The binder covers a surface of acyl-coenzyme A thioesterase 13 from Carex littledalei where an exposed strand runs alongside a helix. It is a 64-residue minibinder whose third strand pairs with the target's strand, while its own helix lies against the neighboring helical surface.

Target sequence: MREELNREQSLSEWAKEGRRWLEASSALGSKIATGGEEVLRALWKGEGGMFNALGLPDLLVSLVENGCARCTLRIPLHLTDENGNWHTGSIAAAIDDVCAAAIVSADGILKISVDFNLSYFSHAKFNEVVEMESRVVEKKGMLTAVVAEVRRKSTGELVAIGRQWMSASKGKKVANSRL

Starting binder: MERTFEYRAKSSSGDELVVRVKVRKEDGDKHTKVRLTIIAEGEDPEEIQALLKQVLVETLSPIV

Co-folded model of the target and the binder:
């Protein structure tokens, strides 16, 4: 009883932290989108700012709990190539973000991909809306397997599938230790 | 195709972050498959994830 209650409280906090992970990316992405190409160029050249240059603006997060994350993204111009296609590397980065949120909601810590498999099926274009969903599917020691699907929301057509094995990075935890 | 990349950055605390990636790409008739094997070193997982996203964008964008 007490042990089960403590687990439920931890899962609730982990779900909130996973959601915050995605919301932070969304806030950065929105700032980049409103600043236009000039802001993006400055971020790409600056060492300190480059880490978040490809944030996912205007994410609508519908679920982050119990090893699952689901959100939608309208493809912004700055994430597209010269043909208006969402960059394949940005798709991979988006999958990594959504998988990380699923991991935090299940394990309470942020994990790092050590093996990442991607299948690209079709392009998504500027201004299209995609739905991204990830789910923890296996745990083996310190490794957690997560799968993610990216689908064009209008048709359900697959854009990409990702599968990651993720591990803890040298003892750092994603946890709020404040009381 | 198979290529190896190494990216280094300085964390906010001054520590070094390292991401090493081996990328293998296979083109199929119906879709492209990519596999990355990643070795990451650093004290802050949030900063390692940020560096990994940069690596993904820079190494994978010309693949498809």
């Amino acid at each position: 009883m007490r042990e089960e209650l403590n687990r439920e409280q931890s899962l609730s906090e982990w779900a909130k932290e996973g959601r915050r992970w995605l919301e932070a990316s969304s806030a950065l992405g929105s700032k980049i989108a409103t600043g236009g190409e000039e802001v993006l160029r400055a971020l790409w050249k600056g060492e300190g700012g480059m880490f978040n240059a490809l944030g996912l603006p205007d994410l609508l997060v519908s679920l982050v709990e119990n090893g699952c994350a689901r959100c939608t993204l309208r493809i912004p111009l700055h994430l597209t190539d010269e043909n208006g296609n969402w960059h394949t590397g940005s798709i991979a980065a988006a999958i990594d973000d959504v998988c990380a949120a699923a991991i935090v909601s299940a394990d309470g810590i942020l994990k790092i991909s050590v093996d990442f498999n991607l299948s690209y099926f079709s392009h998504a274009k500027f201004n299209e809306v995609v739905e991204m969903e990830s789910r923890v599917v296996e745990k083996k020691g310190m490794l957690t397997a997560v799968v993610a699907e990216v689908r064009r929301k209008s048709t359900g057509e697959l854009v990409a599938i990702g599968r990651q094995w993720m591990s803890a990075s040298k003892g750092k935890k994603v946890a709020n230790s404040r009381l | 195709m198979e290529r190896t990349f190494e990216y280094r950055a300085k964390s906010s605390s001054g520590d070094e972050l390292v991401v090493r990636v081996k990328v293998r790409k296979e083109d199929g008739d119906k879709h492209t498959k990519v596999r990355l094997t990643i070795i990451a070193e650093g004290e802050d997982p949030e900063e390692i994830q940020a560096l990994l996203k940069q690596v993904l964008v820079e190494t994978l964008s010309p693949i498809v």

All structures and changes in binding here are computed, not measured. Each mutant carries one edit to the binder and is compared with the template, the best design up to that point.

## Mutant 1: L51I

The modeled complex suggests that L51I loosens binding. Neither side chain at this helix position touches the target steadily, so direct contacts do not explain the result. Isoleucine branches close to the backbone and may suit the helix less well.

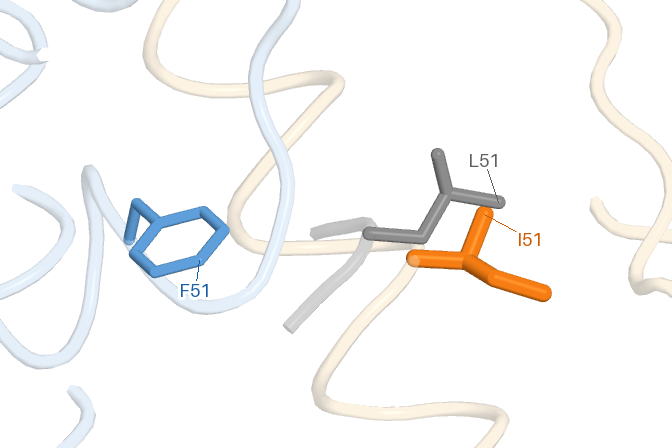
L51I near target F51, with the old side chain gray, the new one orange and target residues blue. Throughout, dashed lines are the polar contacts of just the one model drawn; the text counts only contacts that most of the models share.

## Mutant 2: L56A

L56A makes predicted binding weaker. Leucine reaches from the binder's helix to target A92, A93 and F116, whereas alanine only grazes G89 and A92. The short side chain probably leaves a nonpolar hollow unfilled.

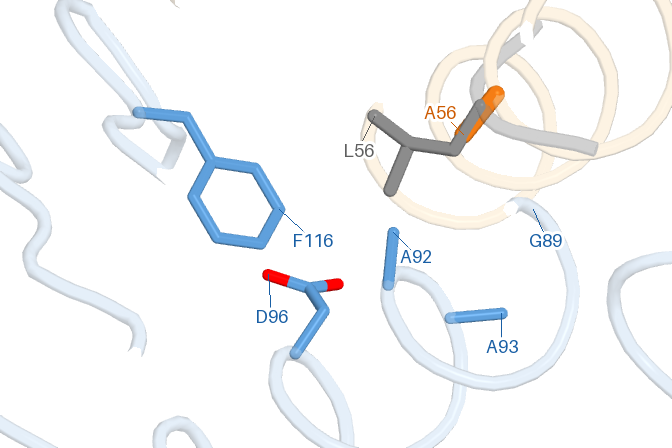
L56A with target G89, A92, A93, D96 and F116.

## Mutant 3: T32I

I'd call T32I a predicted winner for binding. Both residues form a backbone hydrogen bond with target Y120, but isoleucine also packs against that tyrosine. It likely keeps threonine's fit to a strand while offering the ring more nonpolar surface. Elsewhere, binder E41 gains a salt bridge to target K173, and binder P45 meets target S169. This mutant becomes the template.

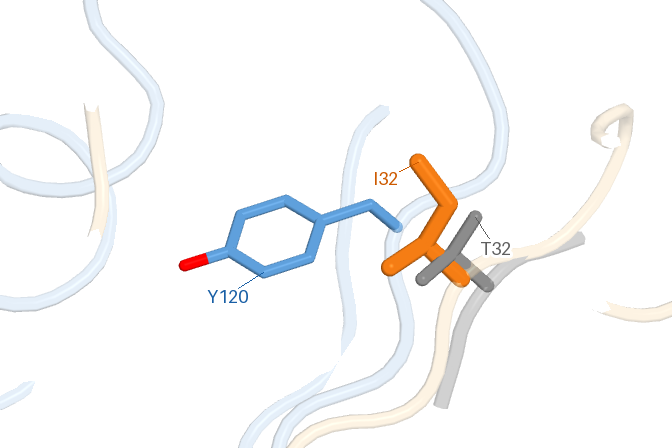
T32I beside target Y120.

## Mutant 4: T37I

Set against the new template, T37I is expected to bind about the same. Threonine skims target V114 and D115, and isoleucine rests on D115. A charged aspartate presumably offers little reward for added hydrocarbon. The template keeps T37.

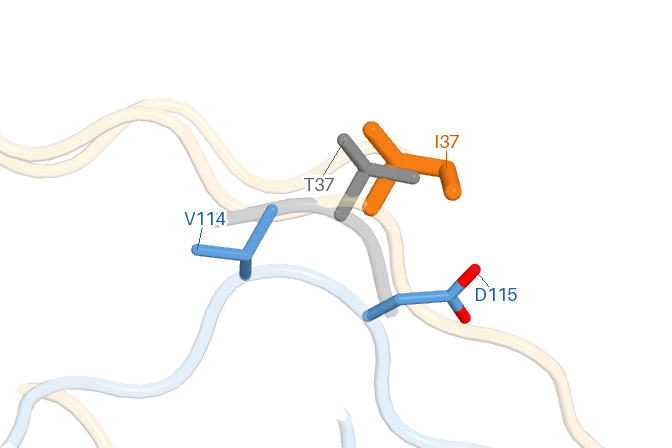
T37I with target V114 and D115.

## Mutant 5: L60Q

When introduced into this binder, L60Q severely impairs predicted binding. Leucine lies on target G89, while glutamine instead touches and hydrogen-bonds to H87. The new bond apparently cannot replace nonpolar cover over the glycine, and contacts at the far end of the binder's helix also disappear.

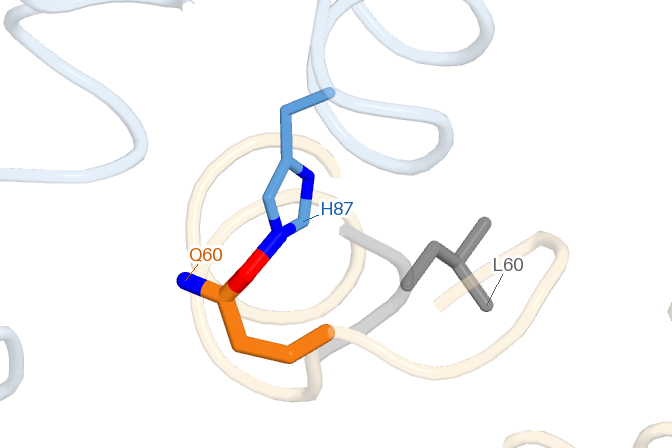
L60Q near target H87, with the old binder laid onto the new pose.

## Mutant 6: I48F

With I48F, the binder holds the target less firmly in the model. Both side chains sit against target I112, but the mutant loses binder E41's salt bridge and binder P45's contact with target S169. The larger ring may nudge this end of the helix out of place.

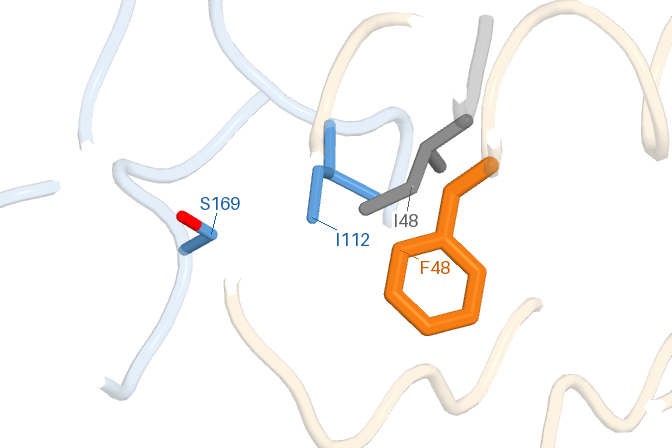
I48F with target I112 and S169.

## Mutant 7: E43L

The modeled complex suggests that E43L greatly loosens binding. This loop glutamate only brushes target S169, and leucine finds no steady partner. Binder E41 and E46 lose their contacts with target K173 and W21. The loop may need a polar residue, though so faint a contact hardly explains the size of the drop.

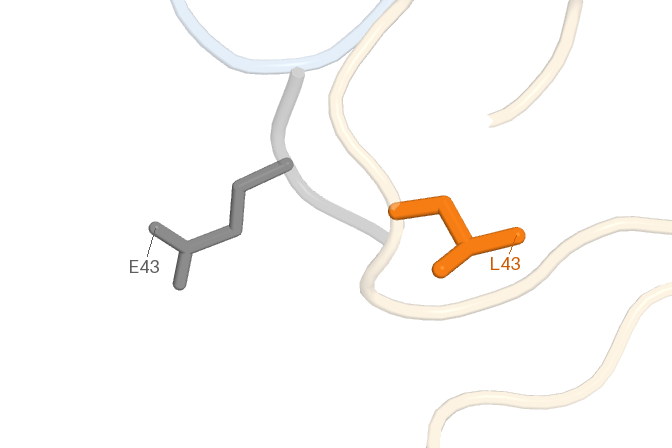
E43L, with the old binder laid onto the new pose and no target residue close enough to draw.

## Mutant 8: K30W

K30W makes predicted binding much weaker. The loop lysine lightly touches target Y120 and F121, while tryptophan packs on Y120 and forms a backbone hydrogen bond with it. However, binder H31, V34 and R35 lose their packing against target F121, Y120 and N117, respectively. The bulky ring seems to gain its place at the expense of the adjoining strand.

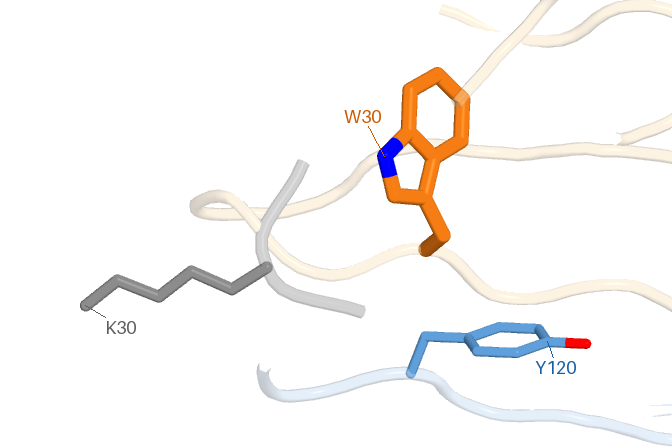
K30W beside target Y120, with the old binder laid onto the new pose.

## Mutant 9: A40R

I'd call A40R a predicted loser for binding. Alanine, on the binder's third strand, just reaches target I112, K172 and K173, but arginine makes no lasting contact. Neighboring E41 loses its salt bridge. A long, positive side chain may be unwelcome beside the target's lysines.

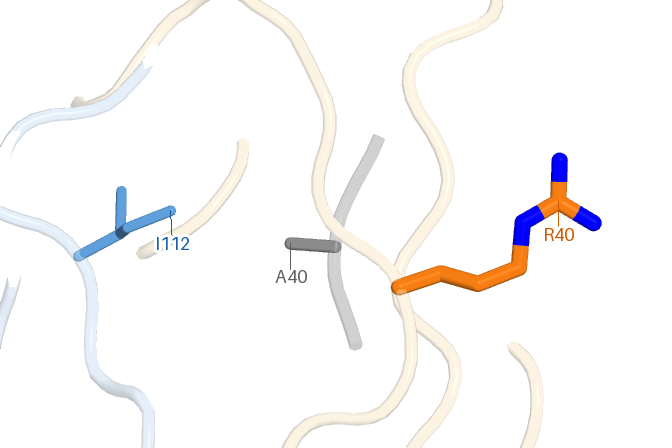
A40R near target I112.

## Mutant 10: L36Q

Compared with the template, L36Q is expected to bind far more weakly. Leucine packs against target F116 and pairs with its backbone. The mutant cannot be placed on the target with confidence, so its contacts are unknown. A plausible cause is a polar amide buried in the middle of the strand pairing.

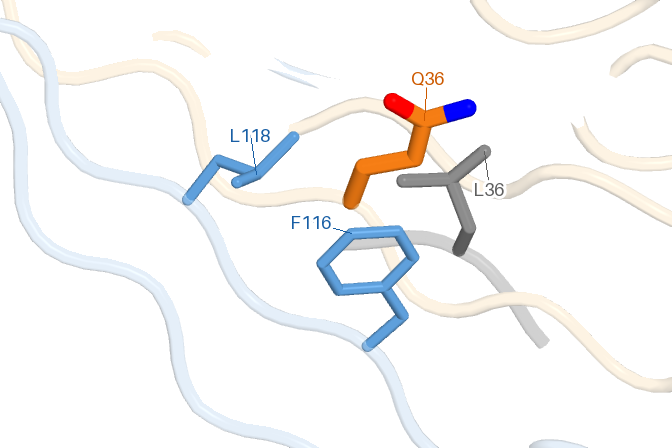
L36Q with target F116 and L118.

## Mutant 11: V57H

When introduced into the binder's helix, V57H has little effect on predicted binding. Valine loosely borders target F51, G89, S90 and A93, while histidine settles against M50 and L54. There appears to be room for either, and V57 stays.

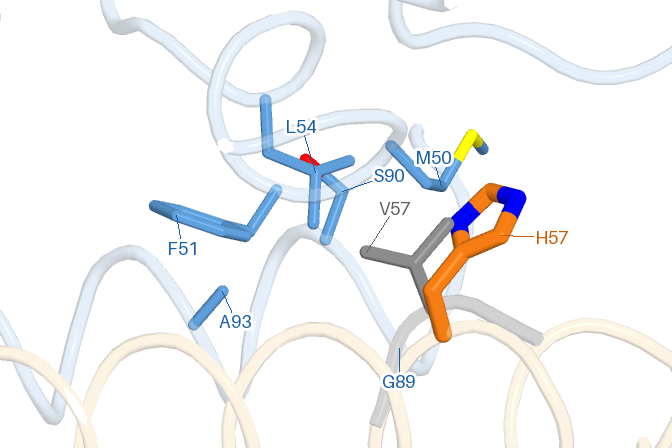
V57H with target M50, F51, L54, G89, S90 and A93.

## Mutant 12: L52A

With L52A, the modeled binder holds the target much less firmly. Leucine makes only glancing contact with target S113, and alanine has no steady contact. Binder P45 also leaves target L110 and S169. I suspect that L52 braces the helix against the binder's own strands, a role its target contacts would not reveal.

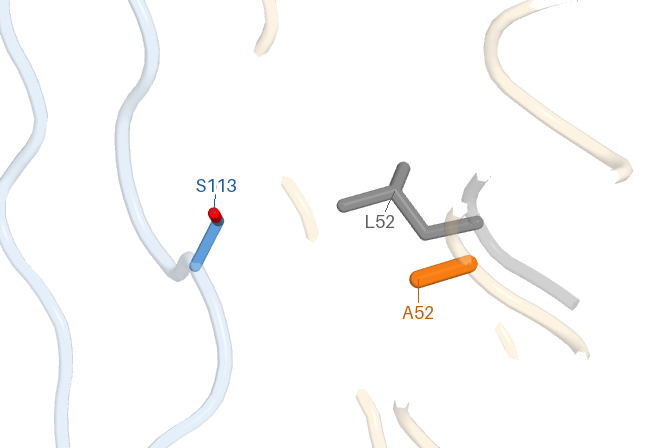
L52A near target S113.

## Mutant 13: Q54S

The modeled complex suggests that Q54S leaves binding essentially unchanged. Glutamine lies against target M50 and F51, and serine keeps only M50. The F51 contact from this helix position therefore looks dispensable. The template retains Q54.

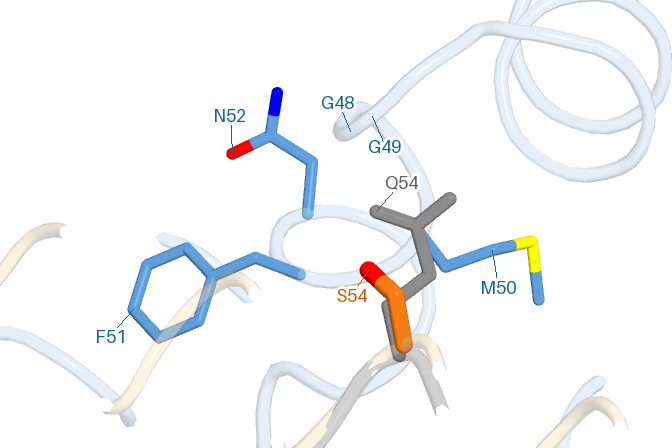
Q54S with target G48, G49, M50, F51 and N52.

## Mutant 14: S61N

S61N makes predicted binding stronger. Serine, near the end of the binder's helix, touches target H87 and hydrogen-bonds to the backbone of G89. Asparagine keeps both interactions and also bonds to the backbone of S90, so its longer amide probably caps the start of the target's helix more fully. S61N joins T32I in the template.

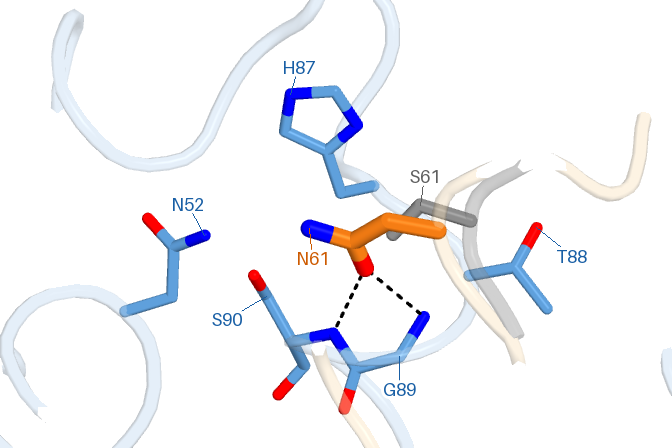
S61N with target N52, H87, T88, G89 and S90.

## Mutant 15: E46F

I'd call E46F neutral for predicted binding. Glutamate and phenylalanine both lean from the binder's helix onto target W21, and the other contacts are unchanged. An aromatic partner for that tryptophan brings no evident advantage, so E46 stays.

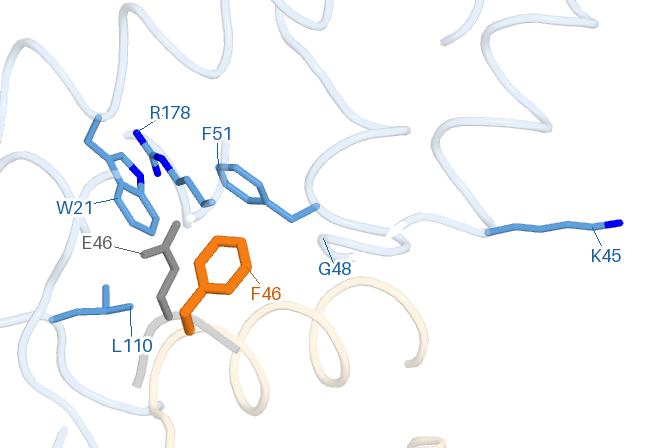
E46F with target W21, K45, G48, F51, L110 and R178.

## What this target wants

The best design is T32I+S61N, which is predicted to bind better than the start and has a confidently modeled interface.

Final binder: MERTFEYRAKSSSGDELVVRVKVRKEDGDKHIKVRLTIIAEGEDPEEIQALLKQVLVETLNPIV

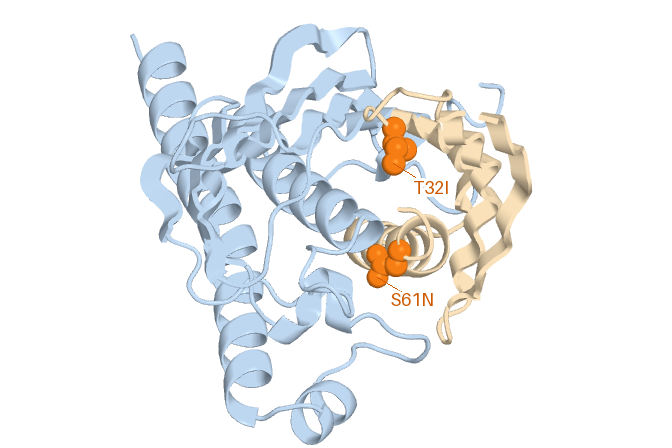
The whole final complex, with the target pale blue, the binder pale orange and the side chains changed by T32I+S61N as orange spheres.

The predictions favor a binder that extends the target's sheet and backs that pairing with nonpolar side chains. Binder I32, V34, L36 and I38 pair with the backbone of target Y120, L118, F116 and V114, respectively. Isoleucine does better than threonine against Y120, and leucine far better than glutamine against F116.

On the binder's helix, the models favor leucine at 56 over target A92 and F116, leucine at 60 over T88 and G89, and isoleucine at 48 against I112. Polar groups appear most useful where they have a specific partner, as binder N61 does in the backbone of target G89 and S90. Binder R35 and K53 form salt bridges with target D115 and D97, and binder Q49 hydrogen-bonds to target D96 and S113, although no mutant tests these positions.

Binder positions 37, 46, 54 and 57 each tolerate the one replacement tried. The predictions argue against making 36 or 60 polar, trimming 52 or 56 to alanine, adding bulk at 30, 40 or 48, and replacing L51 with isoleucine or E43 with leucine. Several of these residues have little contact with the target, so a sparse contact pattern does not mean that a position is free to change.